Engineer: The site on this YopX protein domain-containing protein from Clostridium mixes acidic, basic and nonpolar side chains. A binder has to cover them while compensating any charge it strips of water.

Target: MISFKTMWEDVSGLITREEIDDIEIIEKYKDGFVVRHSEGNCFVNKNDFIDVWCNILYFKEMPKNQIFNGPRESFKYVYAVMKNLPYIKDNAEVIRLVE

Starting nanobody: EVQLVESGGGLVQAGGSLRLFCAASGFTDNDHTMAWLRQAPGKRREWVADIMAIGYPRYADSVKDRFTISRDNAKNTVSLQMNSLKPEDTAIYFCARMDPDNDGLVLTLENIYGYWGQGTQVTVSS

Backbone model:
């Protein structure tokens, strides 16, 4: 089982070394990053990742409807990063852990 | 106390191969990303490759398809197989272990690593 600590380390490496498709990261911090947006920049923090990660762990998947049409603007940026992790499976309806 | 010690550097002709090794000691676990970085004379240190705790490797575009990173958690070693070497690969190569909880507030390529080896020289002649 992959811990949140390990996942967050992998995310830190991703955002530091490479550009993430679909989003423009303009500032990078140990506990989050800033994404450029036309209506104002968005700070995406570690707690946003905790919330999505816990959803995936508890239900084995998270519906894209909850990501894109849910109450949190940040979730779509969490998804844009997480889909680049080798243990995340991304399809049309959900994201989930690779078994 | 954690130590990282690189070996395997040397002088090689263009088109040749070298294998670098990094021996890690003092670790209590193997759940951290390990990396190779390099610094050519007069240049900033650059990332070359890393390998996640789960064994997933990643490479800089300049070395993709020529270099292979691997790890042996039983021996606490990380290696970098370097094939088809070019003169522009000449640099000091450093082994590093990720630790994003170090003192820096702003996340940079240099400060996501909390432990570094002394480096091993690789020289590729034409």
């Amino acid at each position: 089982m992959i811990s949140f600590k390990t996942m967050w380390e992998d995310v830190s490496g991703l955002i530091t070394r490479e550009e993430i498709d679909d989003i423009e990261i303009i500032e990078k911090y140990k506990d989050g990053f800033v994404v450029r947006h036309s209506e104002g920049n968005c700070f995406v923090n570690k707690n946003d990742f905790i919330d999505v990660w816990c959803n995936i762990l508890y239900f084995k998947e998270m519906p894209k409807n909850q990501i894109f049409n849910g109450p949190r603007e940040s979730f779509k940026y969490v998804y844009a990063v997480m889909k680049n992790l080798p243990y995340i499976k991304d399809n049309a309806e959900v994201i989930r852990l690779v078994e | 106390e954690v130590q990282l010690v690189e070996s395997g550097g040397g002088l090689v002709q263009a088109g040749g191969s070298l294998r670098l090794f990094c021996a890690a000691s003092g670790f209590t676990d193997n759940d951290h990303t390990m990396a190779w970085l390099r610094q050519a004379p007069g240049k900033r240190r650059e990332w070359v490759a890393d390998i996640m705790a789960i064994g997933y490797p990643r490479y800089a575009d300049s070395v993709k398809d020529r270099f292979t990173i691997s790890r042996d958690n039983a021996k606490n070693t990380v290696s970098l197989q370097m094939n088809s070497l070019k003169p522009e690969d000449t640099a000091i190569y450093f082994c590093a272990r990720m630790d994003p909880d170090n003192d820096g507030l702003v996340l940079t390529l240099e400060n996501i690593y909390g432990y570094w080896g002394q480096g091993t020289q690789v020289t590729v002649s034409s």

Numbering runs sequentially along each chain, with no antibody scheme. How do the two meet?

Analyst: All structures and outcomes here are computed predictions, untested by experiment. The nanobody's CDR1 meets E9 on a target helix. CDR2 reaches target I2, D10, R17, P86 and Y87, while CDR3 lies against the helix and makes backbone hydrogen bonds with target K28 and K30. This starting design is the current lead.

Engineer: Would a design with D101->N and N111->R bind more weakly than the current lead, or more strongly?

Analyst: Far more weakly, the prediction says. Both CDR3 residues only graze target K30, and the variant has no reliable placement. Adding positive charge near that lysine may be unfavourable, but such light contacts do not explain so large a loss.

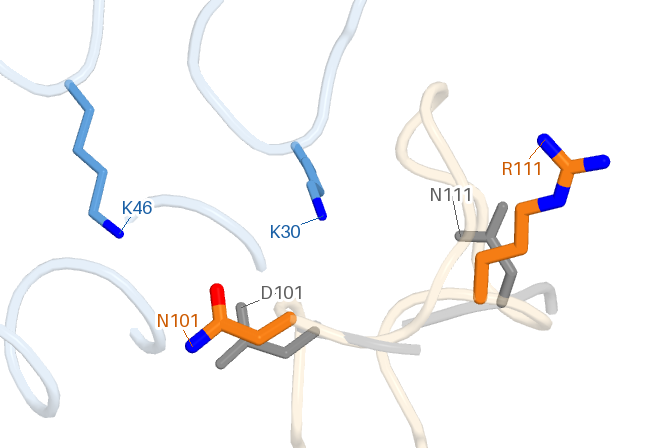
D101->N and N111->R near target K30 and K46, with old side chains gray, new ones orange and target residues blue. Throughout, dashed lines are the polar contacts of just the one model drawn; a bond that most other predictions lack is treated as absent in the text.

Engineer: Would I54->G with N102->F count as affinity maturation?

Analyst: No, predicted affinity erodes sharply. In CDR2, I54 rests against target I2 and Y87, while N102 in CDR3 hydrogen-bonds through its backbone to target K30. Glycine removes a nonpolar side chain and phenylalanine adds bulk. Either could matter, and the new pose is uncertain.

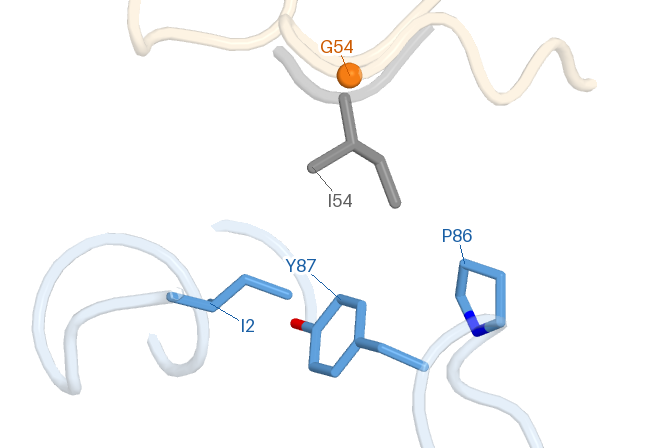
I54->G laid onto the earlier pose, beside target I2, P86 and Y87.

Engineer: Does binding get worse or better with M98->N and L105->D?

Analyst: Much worse, as modelled. Within CDR3, M98 lies against target E9, and L105 pairs backbone to backbone with target K30. Both become polar, but without a trustworthy pose the cause stays open.

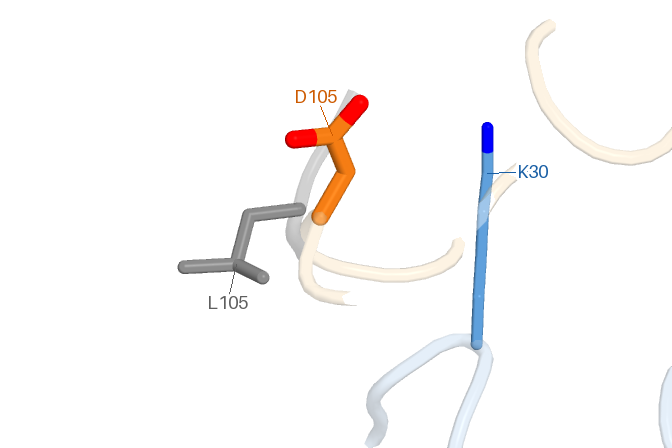
L105->D beside target K30.

Engineer: Do D50->G, L105->D and V106->L favour or disfavour binding?

Analyst: They are predicted to disfavour it heavily. D50 in CDR2 forms a salt bridge with target R17, which glycine cannot do. That is a plausible cost, though binder L105 and V106, at target K30 and Y29, also change, and the new contacts are unresolved.

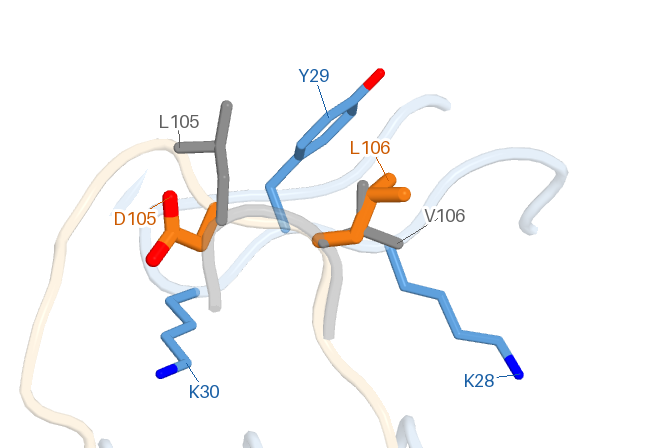
L105->D and V106->L along target K28, Y29 and K30.

Engineer: Do V106->L and L107->E do anything to binding at all?

Analyst: Yes, they greatly weaken predicted binding, leaving no dependable pose. Binder V106 leans on target Y29, and binder L107 nestles among target S12, I15, K28, Y29 and K30. Glutamate would probably pay heavily to shed water there, between helix and strand.

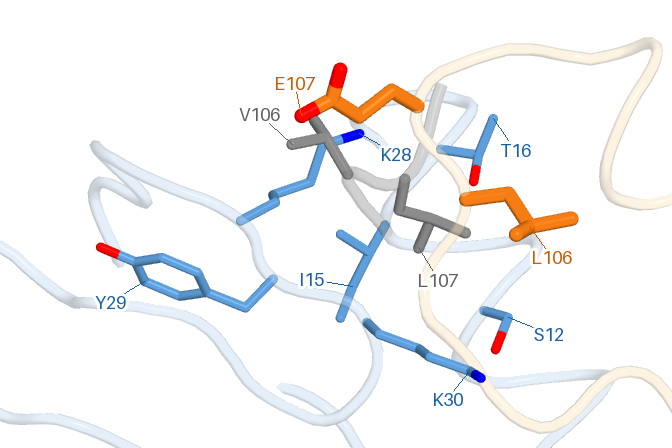
L107->E and V106->L among target S12, I15, K28 and Y29.

Engineer: What is your verdict on M98->N with P100->T: a help, a hindrance or neither?

Analyst: A hindrance, by prediction. Both CDR3 positions stay against target E9, and binder N98 adds a hydrogen bond to its backbone. However, binder T100 lacks the backbone bond that proline made to target K30, perhaps because the loop shifts.

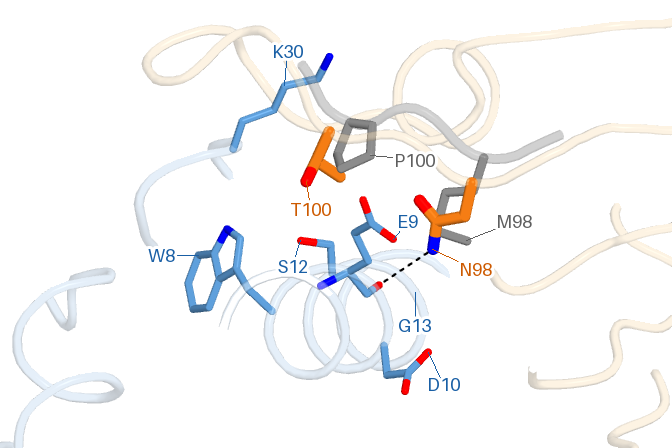
P100->T and M98->N around target E9, S12 and K30.

Engineer: Would D50->W, Y56->M and P100->E make binding weaker or stronger?

Analyst: Far weaker is the expectation, and the complex cannot be placed reliably. Tryptophan cannot keep the salt bridge to target R17, methionine replaces a CDR2 ring lying on target P86, and glutamate could be repelled by target E9. Any of these may contribute.

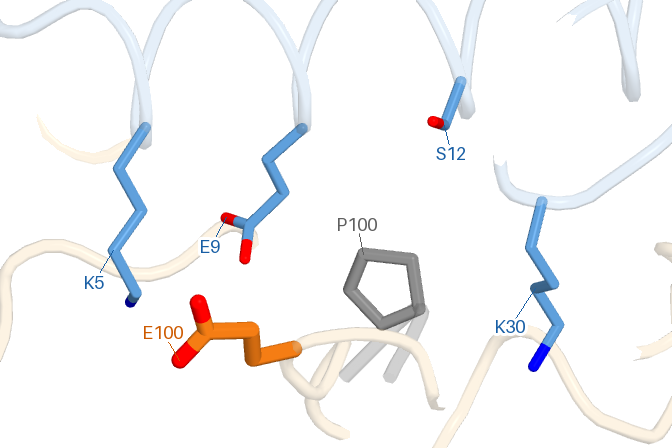
P100->E laid onto the earlier pose, near target K5, E9 and K30.

Engineer: Would P100->W with L107->S mature affinity?

Analyst: No, computed affinity falls steeply, with no clear pose. Tryptophan may crowd the spot where proline meets target E9, and serine is probably too small and polar to replace leucine between target I15 and Y29.

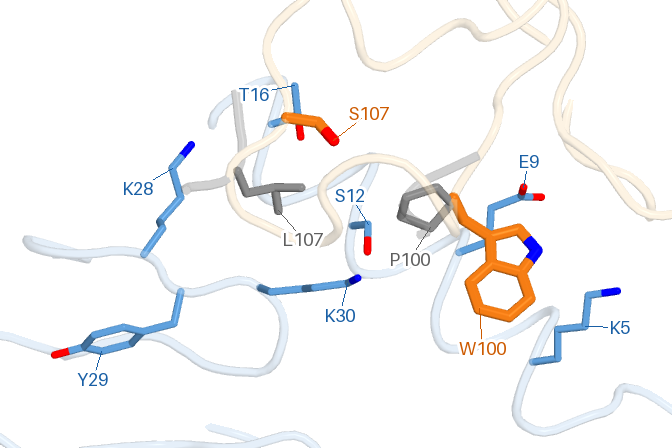
L107->S and P100->W facing target E9, S12, K28 and Y29.

Engineer: Is binding worse or better with D31->L, G104->K and L107->I?

Analyst: Worse, according to the model. Binder positions 31 in CDR1 and 104 in CDR3 remain peripheral. Binder I107 keeps the backbone bond to target K28 but trades target S12 for T16. Binder P100 and L109 also lose their packing against target E9 and T16, so isoleucine's different branching may reseat the loop.

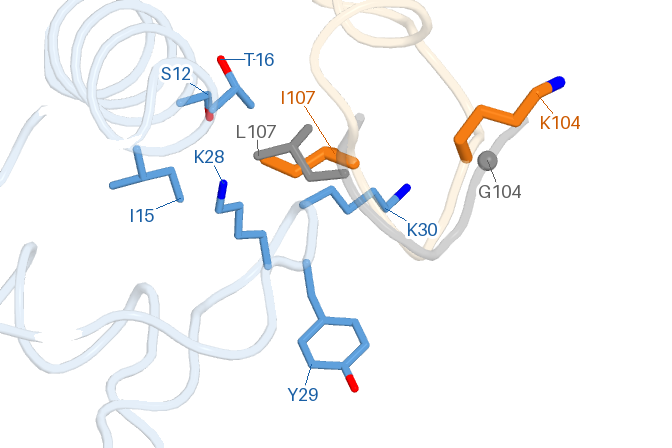
L107->I and G104->K near target S12, T16, K28 and K30.

Engineer: Comment on whether M52->G with G104->S favours binding.

Analyst: It disfavours binding in the prediction. M52 in CDR2 covers target D10 and P86, whereas binder G104 just brushes target K30. Glycine at 52 could leave a gap, though the variant's placement is too uncertain to confirm that.

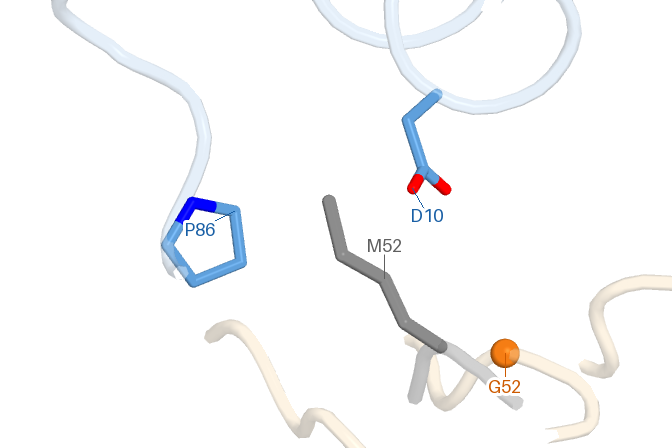
M52->G beside target D10 and P86.

Engineer: Do Y56->F and L105->D affect binding at all?

Analyst: Not really, they are predicted to be neutral. Binder F56 still lies on target P86, suggesting the hydroxyl is dispensable. Binder D105 keeps the bond to target K30, which uses only backbone atoms. The earlier losses involving L105->D therefore probably depended on its companion edits. The starting design remains the current lead.

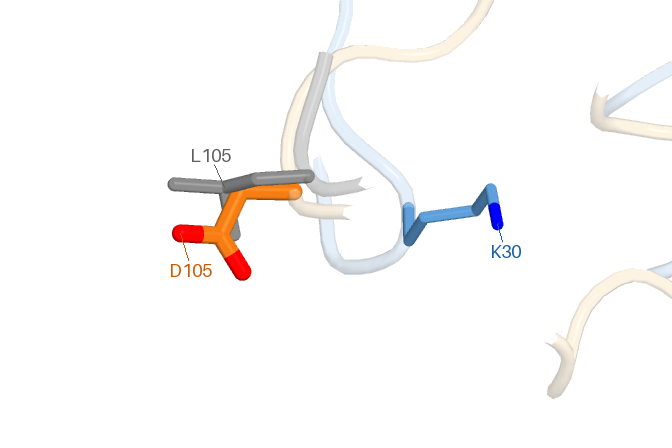
L105->D next to target K30.

Engineer: Are D31->K and L109->R a help, a hindrance or neither?

Analyst: A large predicted hindrance, with no settled pose. Binder D31 only skims target T6 and E9, while L109 in CDR3 sits against target T16. Arginine may suit that contact poorly, especially with target R17 next door, but the two edits cannot be separated.

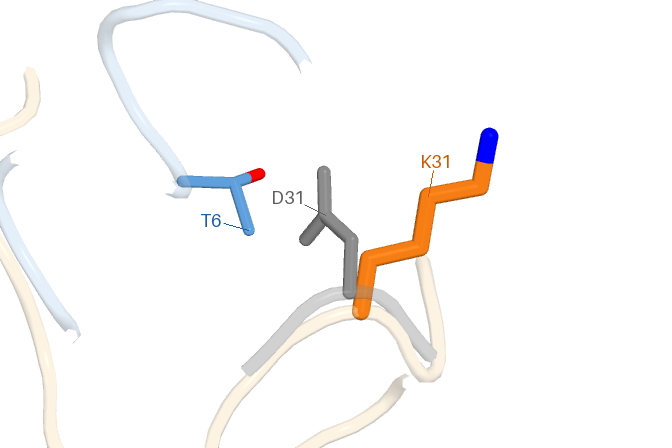
D31->K laid onto the earlier pose, near target T6.

Engineer: Would V106->L, T108->F and L109->Q bind more weakly than the current lead, or more strongly?

Analyst: Much more weakly, as computed. Binder V106 contacts target Y29, and target T16 meets binder L109 and, faintly, T108. The new arrangement is uncertain. Extra bulk at 106 or 108 could disturb CDR3, as could polarity at 109.

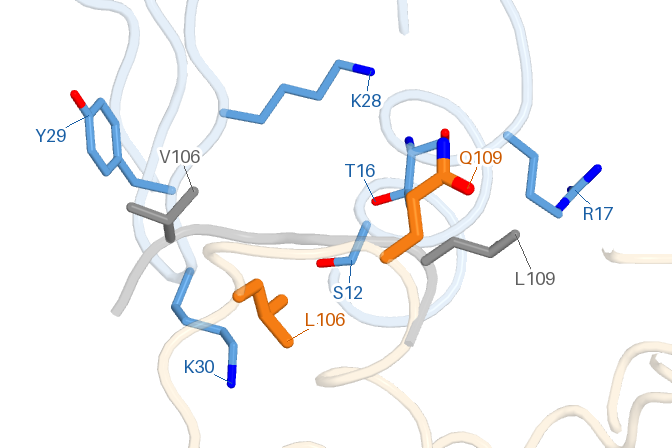
V106->L and L109->Q laid onto the earlier pose, by target T16, R17 and Y29.

Engineer: Are Y56->L and T108->E affinity-maturing edits?

Analyst: No, modelled affinity drops a long way, and no credible pose emerges. Leucine removes the flat ring that rests on target P86, a common partner for proline. Glutamate adds charge where threonine hardly reaches target T16. Either may be responsible.

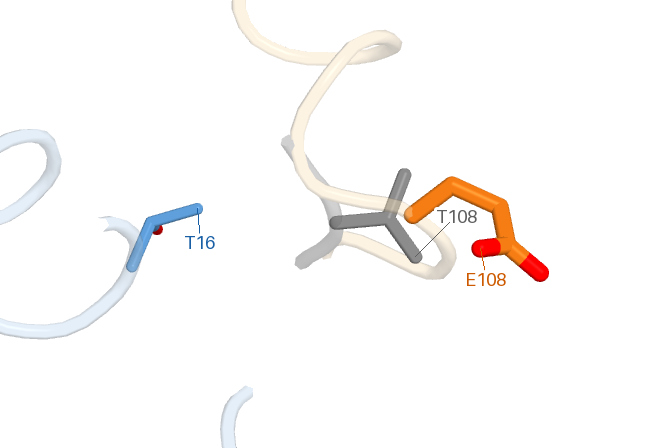
T108->E laid onto the earlier pose, near target T16.

Engineer: Does binding get worse or better with R58->Y and G104->S?

Analyst: Better, the prediction says. R58 in CDR2 holds a positive charge close to target R17. Tyrosine removes that repulsion, lies against target L14, R17 and E19, and hydrogen-bonds to the backbone of target N84. Binder I112 also gains contact with target S12. Binder position 104 still only grazes target K30, so tyrosine is the likelier cause, though it is not isolated. Both edits enter the current lead.

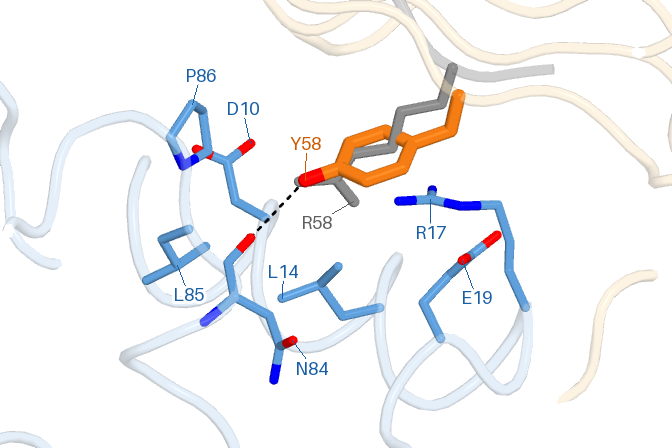
R58->Y among target L14, R17, E19 and N84.

Engineer: Do P100->V and V106->E favour or disfavour binding?

Analyst: They are expected to favour it. In the current lead, P100 rests on target K5, and valine meets target E9 instead. Binder E106 keeps the contact with target Y29, and its charge may suit the flanking target K28 and K30, although no salt bridge appears. Both edits carry forward.

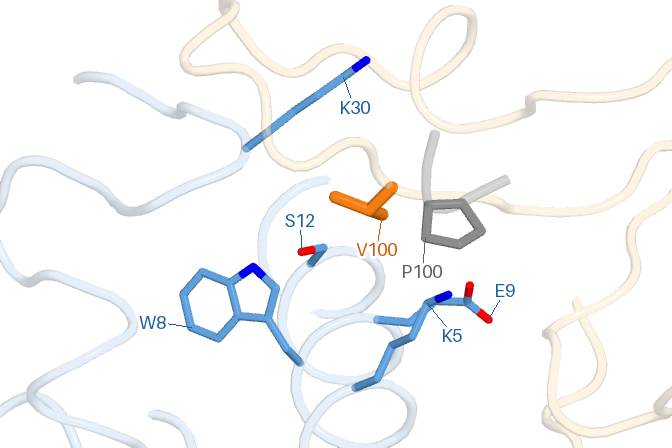
P100->V near target K5, W8 and E9.

Engineer: Do D50->L, D103->S and I112->V do anything to binding?

Analyst: Yes, they weaken it greatly in the model. Binder L50 still touches target R17, but the salt bridge is gone. In CDR3, S103 stays marginal at target K30 and V112 keeps target T16. Other contacts rearrange: binder D101 gains a salt bridge to target K5, while binder T33 loses its backbone bond to target E9. Leaving target R17 without its countercharge is the likeliest cost.

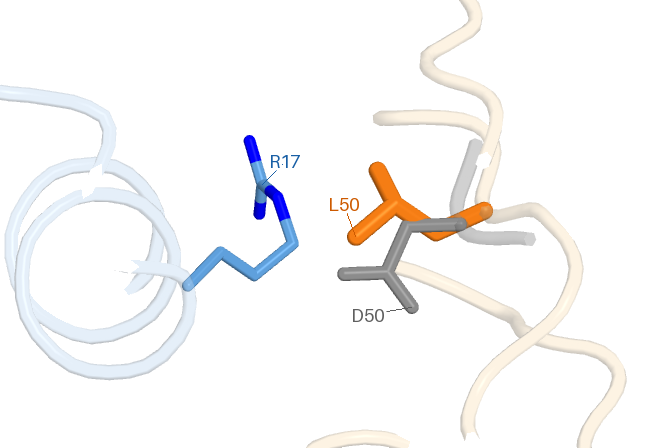
D50->L against target R17.

Engineer: Your verdict on M52->N, D101->E and L105->D: help, hindrance or neither?

Analyst: A predicted help. Binder N52 gives up target P86 but touches target T6 and hydrogen-bonds to target D10, an amide suiting a carboxylate. Binder D105 keeps its backbone bond and now also lies against target K30, while binder E101 only brushes target K5 and K30. CDR1 gains contacts with target K5, and binder I54 loses target P86 and Y87. No single edit can take the credit, and all three join the current lead.

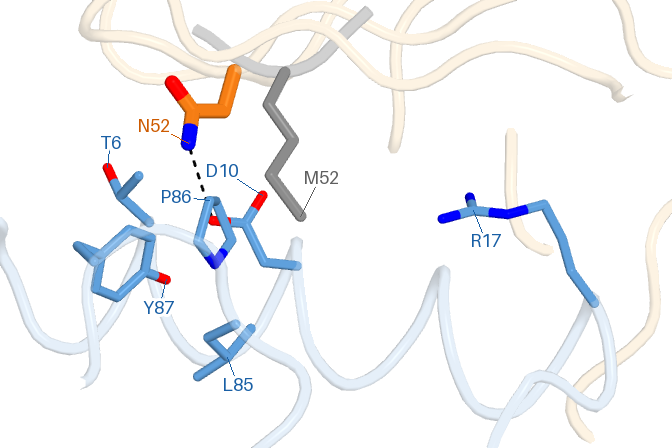
M52->N near target T6, D10 and P86.

Engineer: Would L107->Y with I112->H bind more weakly or more strongly?

Analyst: More weakly, by prediction. Binder Y107 hydrogen-bonds to the backbone of target S12, and binder H112 adds a bond to target T16 while keeping isoleucine's packing partners. Yet the backbone pairing with target K28 disappears, as do the backbone bonds from binder D99, D105 and N111 to target K30. The larger rings may push CDR3 out of register.

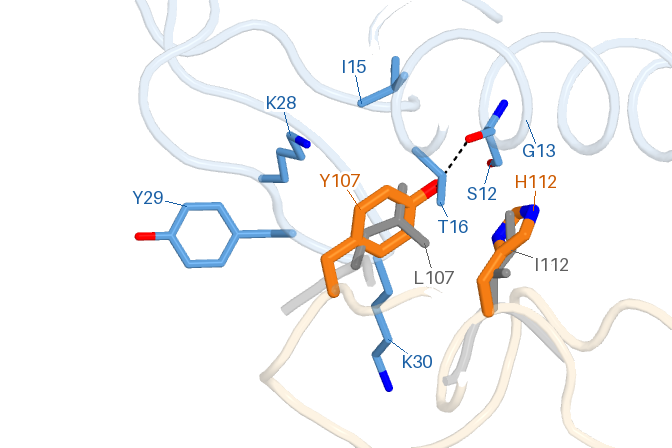
L107->Y and I112->H among target S12, T16, K28 and K30.

Engineer: Which design is best overall?

Analyst: The one carrying M52->N, R58->Y, P100->V, D101->E, G104->S, L105->D and V106->E. It is predicted to bind far better than the start, with a confidently modelled interface.

Its sequence: EVQLVESGGGLVQAGGSLRLFCAASGFTDNDHTMAWLRQAPGKRREWVADINAIGYPYYADSVKDRFTISRDNAKNTVSLQMNSLKPEDTAIYFCARMDVENDSDELTLENIYGYWGQGTQVTVSS

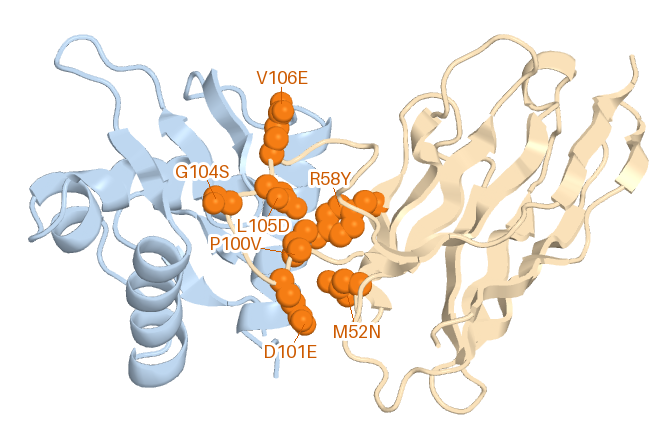
The whole final complex, with the target pale blue, the binder pale orange and side chains that differ from the start as orange spheres.

Engineer: What does this target want from a binder?

Analyst: The edits came in groups, so preferences at single positions are inferences. In CDR2, the predictions favour aspartate at 50 opposite target R17, asparagine at 52 for target D10, and an aromatic ring at 56 on target P86. At 58 they favour tyrosine, which in the final design hydrogen-bonds to target D10 and rests on target P86. Binder T33, M98 and V100 surround target E9.

In CDR3, they favour leucine at 107, nonpolar residues at 109 and 112 against target T16, and intact backbone bonds to target K28 and K30. Acidic side chains are accommodated at binder 101, 105 and 106, near the target's lysines.

The predictions argue against removing the acid at binder 50, placing positive charge beside target R17, cutting CDR2 contact residues down to glycine, or reshaping binder L107, even when the replacement offers a new hydrogen bond.